# Reading the interface of a minibinder with ribosomal protein uS8

The target is uS8, a protein of the small ribosomal subunit, from Gammaproteobacteria, and the binder is a helical design of 94 residues. Every structure here is predicted, and every verdict on binding is computed from those structures rather than measured.

Target sequence: MSMQDPISDMISRVKNAQSRGHKEVLFNSSKIKLGICKVLESKGYIKQVEVIGEKPKEEIKVILKYFEDAPVIKEFNRASKPGLRKYFSFDQIPLVKGGLGTAIMTTSKGIISSDQAKKEKLGGELICTVF

Starting binder: DAERIRDRIFEFFEELHEIIEREIERARTRREKRRLKRRLRRIFERLEEIFERLARRMREEGLDFLDELFKDKEPGHMIVRIRNMLERFLDRLD

Modelled complex:
């Protein structure tokens, strides 16, 4: 049985839902998934994120965002993987598309954007990028 | 070619990002932050105008390669990216 990467799975579900023009997408909840979606919401890549249902079967519902019928998210890529972790100090976090996109980090203070990581001078693991 | 133009555009934004980062670090007082916010709004408004005009001109001439450069079907999506970048910097100054 191959190892499953739940973050890559979430990314695929979001991208597939957008390509089909869906209003929303659901997937199983986890702390890291919810943290990523909160950053997406705060940076304007999705309209809204909420947790629905009850433990242990909670789900994340993402309300997708479109601009003139085109998806706001153009690229959503997994960066760190179980076999290849990518760690950066706060001043070495790579820019996404010259700063037009956002890197999403795991840090000692949780899951935050690269802009927030630089502001708080926190290094960490690069989880994924969005543009 | 199209890839070279794309790379130059992203390099420009990367340099702009570095300059703005230094200006944010230098802005200590509320007055300095307010001045910087006003300057950033003006700079990004000009950038939006430039890219909006470029996108429109390319559509009128049948040159949609800018959409192909950014994998966008809508030329206005670059404007959204520029606007979002401004908002992220303004949030840093609050």

The binder rests mainly on helices 1 and 4. From helix 1, Phe10, Phe13, Glu14 and His17 lie against the target loop running from Leu95 to Leu100. From helix 4, Met78, Arg81 and Met85 also meet target Leu100. Binder His77 and Val80 pack against target Phe67, while binder Arg88 forms a salt bridge with target Asp115 and hydrogen bonds to the backbone of target Gly99 and Leu100.

Each candidate is made from, and compared with, the parent sequence, meaning the best design so far. Edits always name binder residues, and they are carried forward only if the candidate comes out ahead.

## Candidate 1: p.Phe10Val

Phe10, in helix 1, packs against target Lys97 and Leu100. Exchanging it for valine gives a predicted loss. The model cannot place this binder reliably, so its contacts are unknown. Valine is hydrophobic but probably too short to cover what the ring covers.

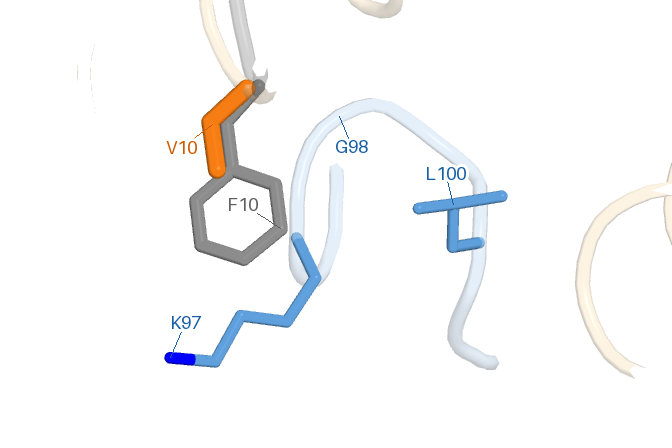
The p.Phe10Val site with target Lys97, Gly98 and Leu100, showing the old side chain in gray, the new one in orange and target residues in blue. Throughout, dashed lines are the polar contacts of just the one model drawn; the text counts only contacts that most of the models share.

## Candidate 2: p.Phe10Gln

Glutamine offers a longer, polar replacement for the same ring beside target Lys97 and Leu100. It comes out behind in the prediction, with no dependable docking arrangement. An amide is likely a poor partner for leucine and the hydrocarbon stem of lysine.

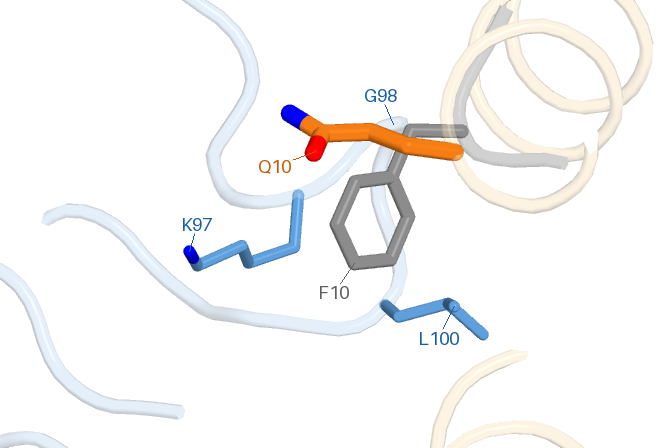
The p.Phe10Gln variant laid onto the parent's pose, with target Lys97, Gly98 and Leu100.

## Candidate 3: p.Arg81His

Arg81, in helix 4, hydrogen bonds to the backbone of target Val72 and packs on target Leu100 and Phe131. Histidine here is disfavored by the calculation, and the binder's placement becomes uncertain. A short, usually neutral ring may be unable to span the hydrophobic residues and reach the backbone beyond.

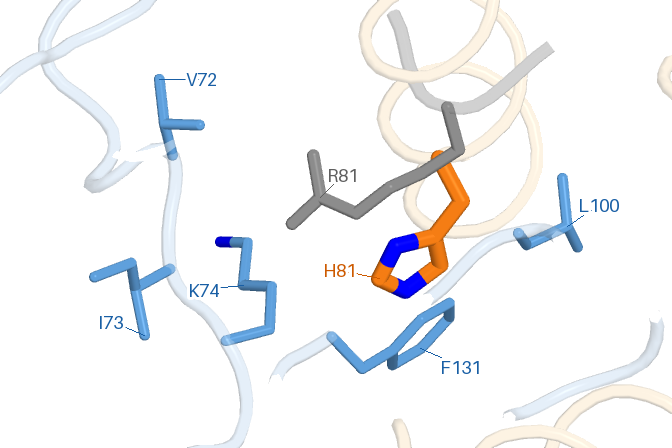
The p.Arg81His site with target Val72, Ile73, Lys74, Leu100 and Phe131.

## Candidate 4: p.Phe13Leu

Phe13 lies against target Gly98 and Leu100 from helix 1. Leucine is predicted to weaken binding, and no trustworthy pose emerges. Glycine leaves the backbone exposed, and a flat ring plausibly covers it better than a branched side chain does.

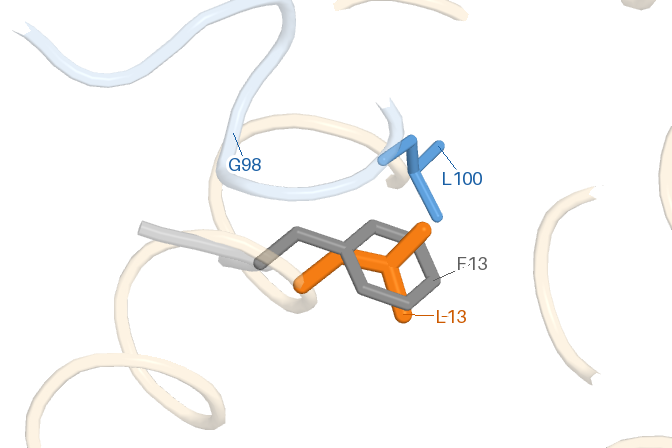
The p.Phe13Leu site with target Gly98 and Leu100.

## Candidate 5: p.Phe10Met/p.Arg92Gly

Methionine replaces the ring on target Lys97 and Leu100, while glycine replaces Arg92, which packs on target Asp115 and Lys119 from helix 4. The modelled interface deteriorates, leaving the binder's position unresolved. Methionine lacks the ring's flat face and glycine tends to loosen helices, so either edit could be responsible.

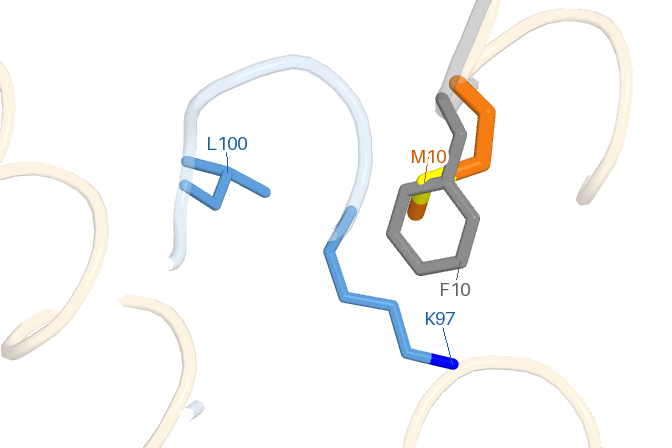
The p.Phe10Met site with target Lys97 and Leu100.

## Candidate 6: p.Glu14Leu

Glu14, in helix 1, packs on target Leu95, and its backbone hydrogen bonds to that of target Gly98. Leucine brings a predicted loss and no reliable pose. The earlier contacts do not explain this, since leucine could in principle keep both. Glutamate's charge may help near the target's lysines.

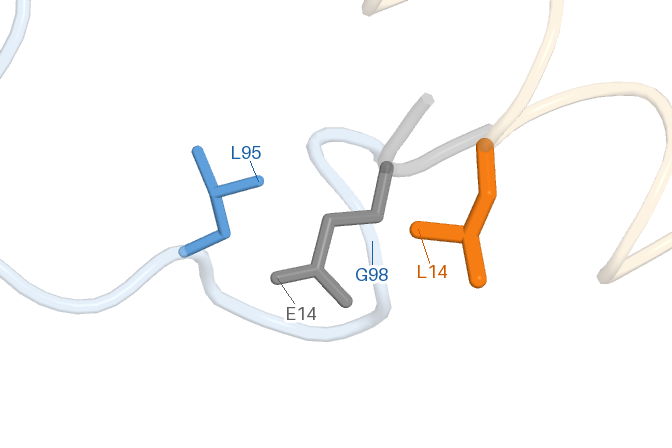
The p.Glu14Leu site with target Leu95 and Gly98.

## Candidate 7: p.Glu21Arg/p.Glu74Leu

Glu21, in helix 1, only grazes target Lys118, while Glu74, in a loop, sits near the like charge of target Glu68. The pair of edits comes out behind in the prediction, without a settled pose. Arginine may repel Lys118 enough to outweigh any relief near Glu68, but the effects cannot be separated.

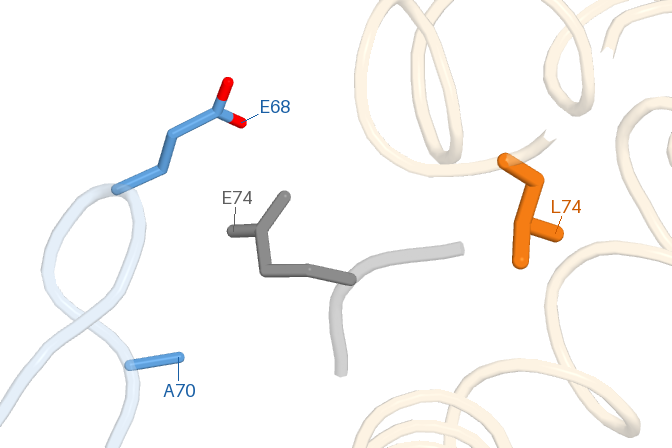
The p.Glu74Leu site with target Glu68 and Ala70, the variant laid onto the parent's pose.

## Candidate 8: p.Arg81Lys

Lysine replaces the arginine that crosses target Leu100 and Phe131 to bond with the backbone of target Val72. This edit is predicted to strengthen binding, and the candidate becomes the parent sequence.

Lys81 keeps those contacts and adds a hydrogen bond to the backbone of target Phe131, while binder His77 now packs on target Val72. Lysine retains the reach and charge that histidine lacks, and its compact tip probably fits among the backbone groups better than arginine's broad one.

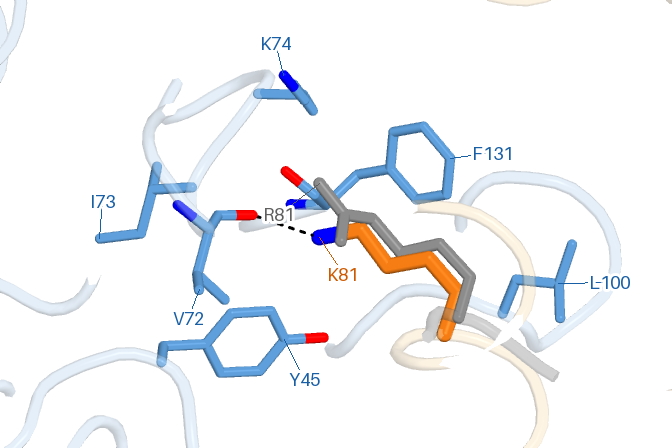
The p.Arg81Lys site with target Tyr45, Val72, Ile73, Lys74, Leu100 and Phe131.

## Candidate 9: p.Glu14Pro/p.Glu21Lys

Glu14 contacts target Leu95 and Gly98, and in the current parent Glu21 forms a salt bridge with target Lys118. Changing both gives a large predicted loss, and the model finds no convincing placement. Proline could distort helix 1 where its backbone meets the target, while lysine would turn a charge attraction into a repulsion. Either or both may matter.

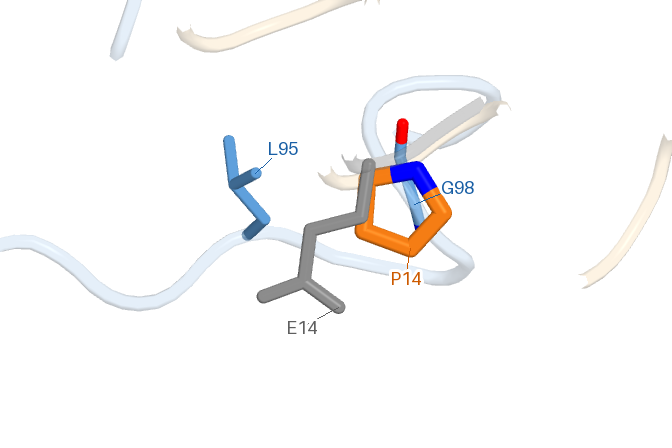
The p.Glu14Pro site with target Leu95 and Gly98, the variant laid onto the parent's pose.

## Candidate 10: p.Glu21Asp

Aspartate shortens the acid paired with target Lys118. The prediction is essentially unchanged, so the parent stays.

The salt bridge survives, suggesting that charge matters more than length here. Elsewhere, binder Phe10, His77 and Arg92 lose packing on target Phe131, Val72 and Lys119, respectively. Binder Glu74 and Arg92 also approach the like charges of target Glu68 and Lys118, all with little net effect.

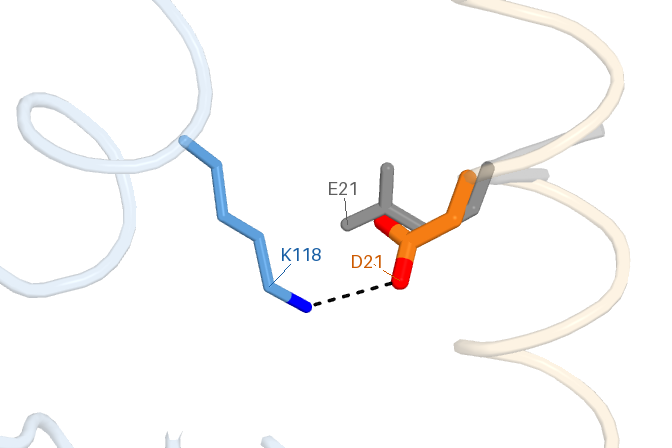
The p.Glu21Asp site with target Lys118.

## Candidate 11: p.Val80Leu

Val80, in helix 4, packs on target Phe67. With leucine, the modelled interface improves greatly, and this edit joins Lys81 in the parent sequence.

Leu80 reaches both target Phe67 and Val72, the latter no longer packed by binder His77. His77 gains a hydrogen bond to target Lys74, and the backbone of binder Asp94 gains one to target Lys119, although binder Glu74 nears target Glu68. Leucine probably fills this hydrophobic patch more fully, and it also suits a helix better than valine.

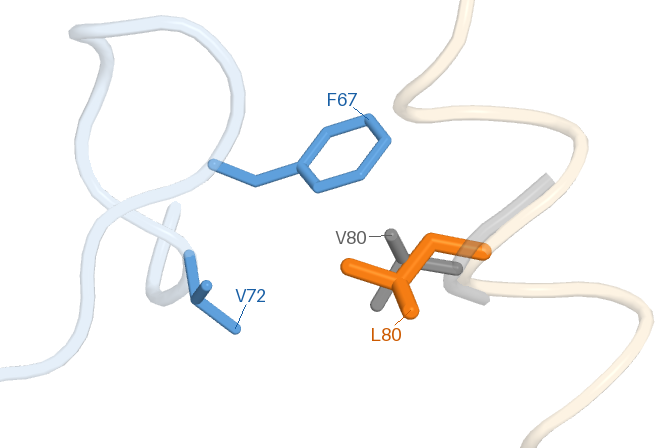
The p.Val80Leu site with target Phe67 and Val72.

## Candidate 12: p.Leu80Glu

Glutamate takes the place of the leucine resting on target Phe67 and Val72. The calculation disfavors it. Glu80 merely brushes Phe67 and loses Val72, probably because a carboxylate prefers water to a hydrophobic surface.

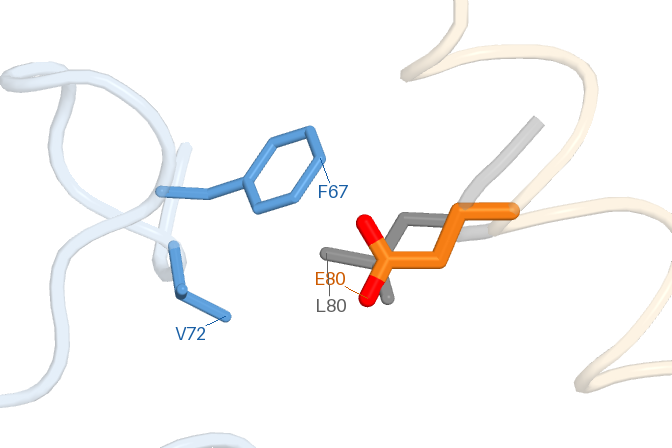
The p.Leu80Glu site with target Phe67 and Val72.

## Candidate 13: p.Met78Ser

Met78 reaches from helix 4 to target Leu100. Serine comes out far behind in the prediction. It makes no lasting contact with the target, binder Lys81 loses its packing on Leu100, and binder His77 loses its hydrogen bond to target Lys74. Methionine's length seems to support neighboring contacts as well as its own.

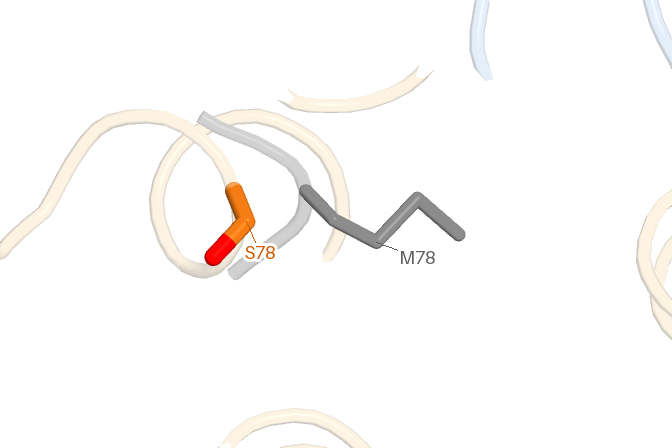
The p.Met78Ser site, with the old binder laid onto the new pose and no target residue close enough to draw.

## Candidate 14: p.Met78Ile/p.Met85Gln

Both helix 4 methionines pack on target Leu100, and Met85 also covers target Gly99. Replacing them together is predicted to weaken binding. Ile78 hardly reaches Leu100, while Gln85 keeps its packing there and hydrogen bonds to the backbone of Gly99. The new bond apparently does not repay the lost hydrophobic contact, though neither edit can be blamed alone.

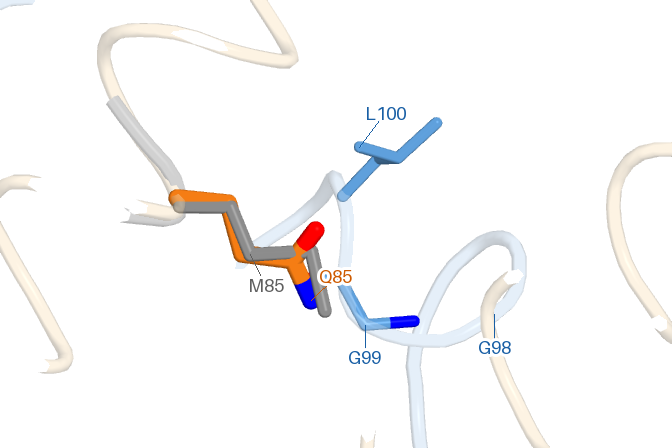
The p.Met85Gln site with target Gly98, Gly99 and Leu100.

## Candidate 15: p.Asp94Glu

Asp94, the binder's last residue, hydrogen bonds through its backbone to target Lys119. Lengthening it to glutamate produces a predicted loss. Glu94 only skims Lys119, and binder Leu80 loses its packing on target Phe67. The binder may settle differently, but the contacts do not show why so conservative an edit would cause that.

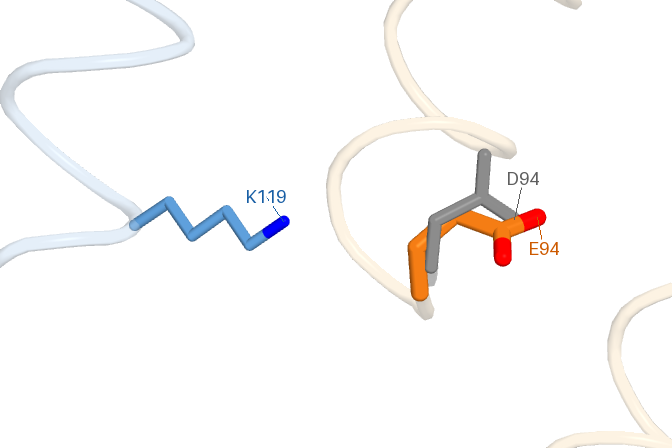
The p.Asp94Glu site with target Lys119.

## Candidate 16: p.Met85Thr

Here the methionine over target Gly99 and Leu100 is changed alone. The modelled interface deteriorates sharply. Thr85 makes only marginal contact with either residue, and binder Phe13 loses its packing on target Gly98. A short, branched side chain probably cannot reach the loop as methionine and glutamine can.

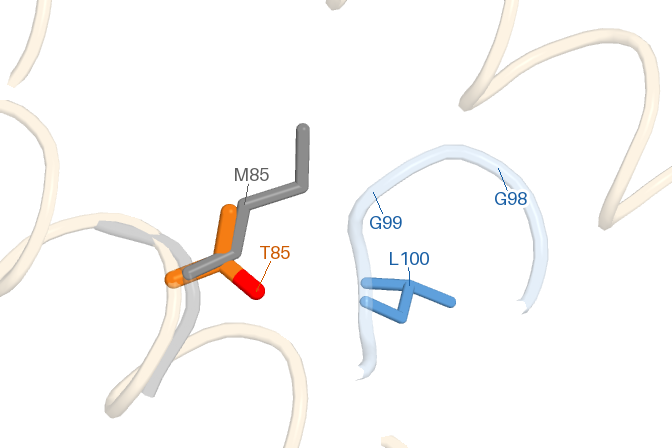
The p.Met85Thr site with target Gly98, Gly99 and Leu100.

## Candidate 17: p.Lys81Arg/p.Met85Val

Lys81 bonds to the backbone of target Val72 and packs on target Leu100 and Phe131, while Met85 covers target Gly99 and Leu100. Restoring arginine and introducing valine is strongly disfavored by the calculation.

Arg81 bonds to the backbone of target Pro71 and Val72 and packs on target Lys74 and Phe131, leaving Leu100. Val85 scarcely meets Leu100 or Phe131. Target Lys74 loses its salt bridge with binder Asp72 and its hydrogen bond with binder His77, though binder Glu74 moves clear of target Glu68. Both edits plausibly contribute, given the earlier preference for Lys81 and valine's resemblance in shape to threonine.

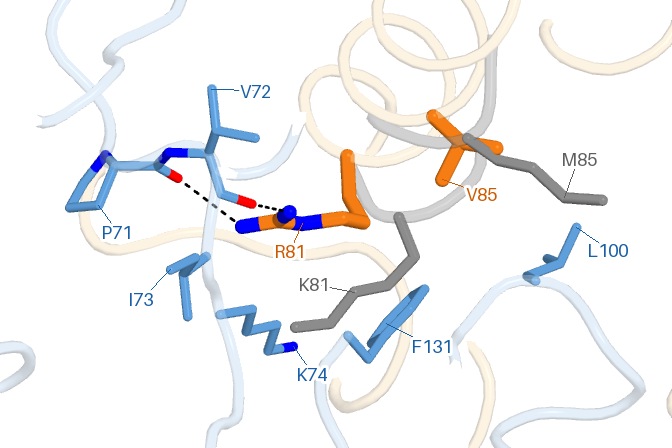
The p.Lys81Arg/p.Met85Val sites with target Pro71, Val72, Ile73, Lys74, Leu100 and Phe131, the old binder laid onto the new pose.

## Candidate 18: p.Glu21Asp/p.Ile82Met

Glu21 pairs with target Lys118, and Ile82, in helix 4, lightly touches target Leu100. The combination yields a predicted gain, and both edits enter the parent sequence.

Asp21 keeps the salt bridge, and Met82 still only grazes Leu100. Binder Glu25 gains a salt bridge with target Lys121, while binder His77 loses its hydrogen bond to target Lys74. A small repositioning that permits the new charge pair may explain the gain. Asp21 alone made little difference in an earlier parent, but Met82 is never tried alone, so the credit stays with the pair.

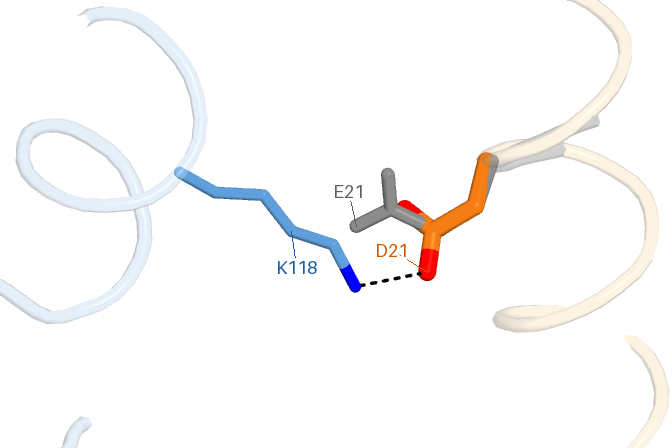
The p.Glu21Asp site with target Lys118.

## Candidate 19: p.Glu25Gln

Glu25, in helix 1, forms a salt bridge with target Lys121. Glutamine, similar in size but uncharged, comes out behind in the prediction. Gln25 holds no consistent contact with the target, which suggests that the charge is what makes this position useful.

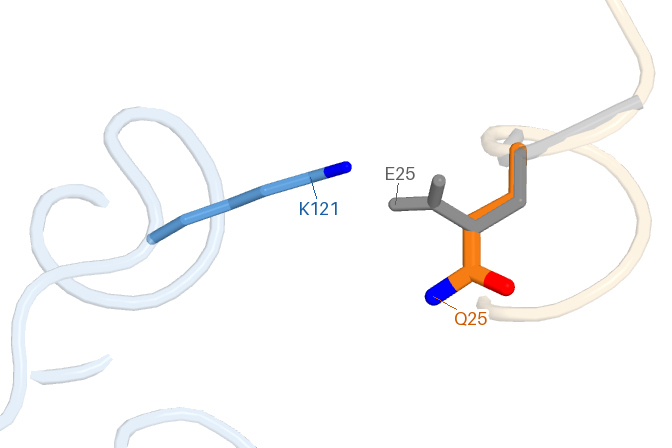
The p.Glu25Gln site with target Lys121.

## The resulting design

The best design is candidate 18, which differs from the start by p.Glu21Asp/p.Val80Leu/p.Arg81Lys/p.Ile82Met. It comes out far ahead of the starting binder in the prediction, and its interface is modelled with confidence.

Final binder: DAERIRDRIFEFFEELHEIIDREIERARTRREKRRLKRRLRRIFERLEEIFERLARRMREEGLDFLDELFKDKEPGHMILKMRNMLERFLDRLD

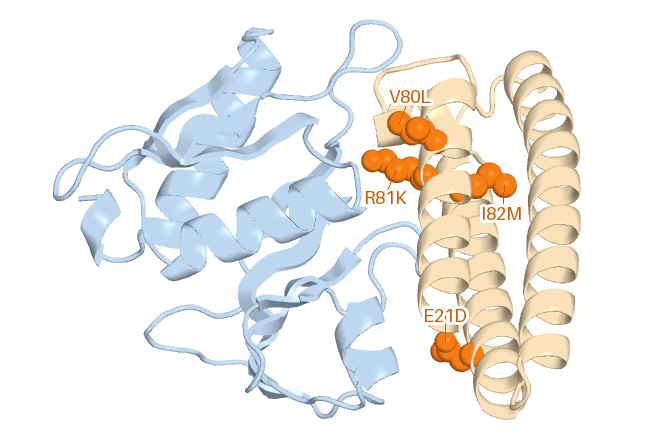
The whole final complex, with the target in pale blue, the binder in pale orange and the side chains that differ from the start as orange spheres.

## What this target wants from a binder

The predictions favor broad hydrophobic cover of the target loop around Leu100, supplied by aromatic rings at binder positions 10 and 13 and long methionines at 78 and 85. Beside this core, they favor leucine at binder position 80 against target Phe67 and Val72, and lysine at 81 to cross target Leu100 and Phe131 and reach the backbone.

At the rim, the calculation favors acids facing target lysines: either aspartate or glutamate at binder position 21 for Lys118, and glutamate at 25 for Lys121. It also prefers binder Glu14 and Asp94 to the replacements tried, for less clear reasons. Binder His77 and Arg88 contact the target in both the starting and final models, but their importance is untested.

The changes to avoid, on these predictions, are smaller side chains around target Leu100, a charge at binder position 80, histidine at 81 and a neutral residue at 25. Positive charge at 21, proline at 14 and glycine at 92 also look unfavorable, though each appears only alongside another edit.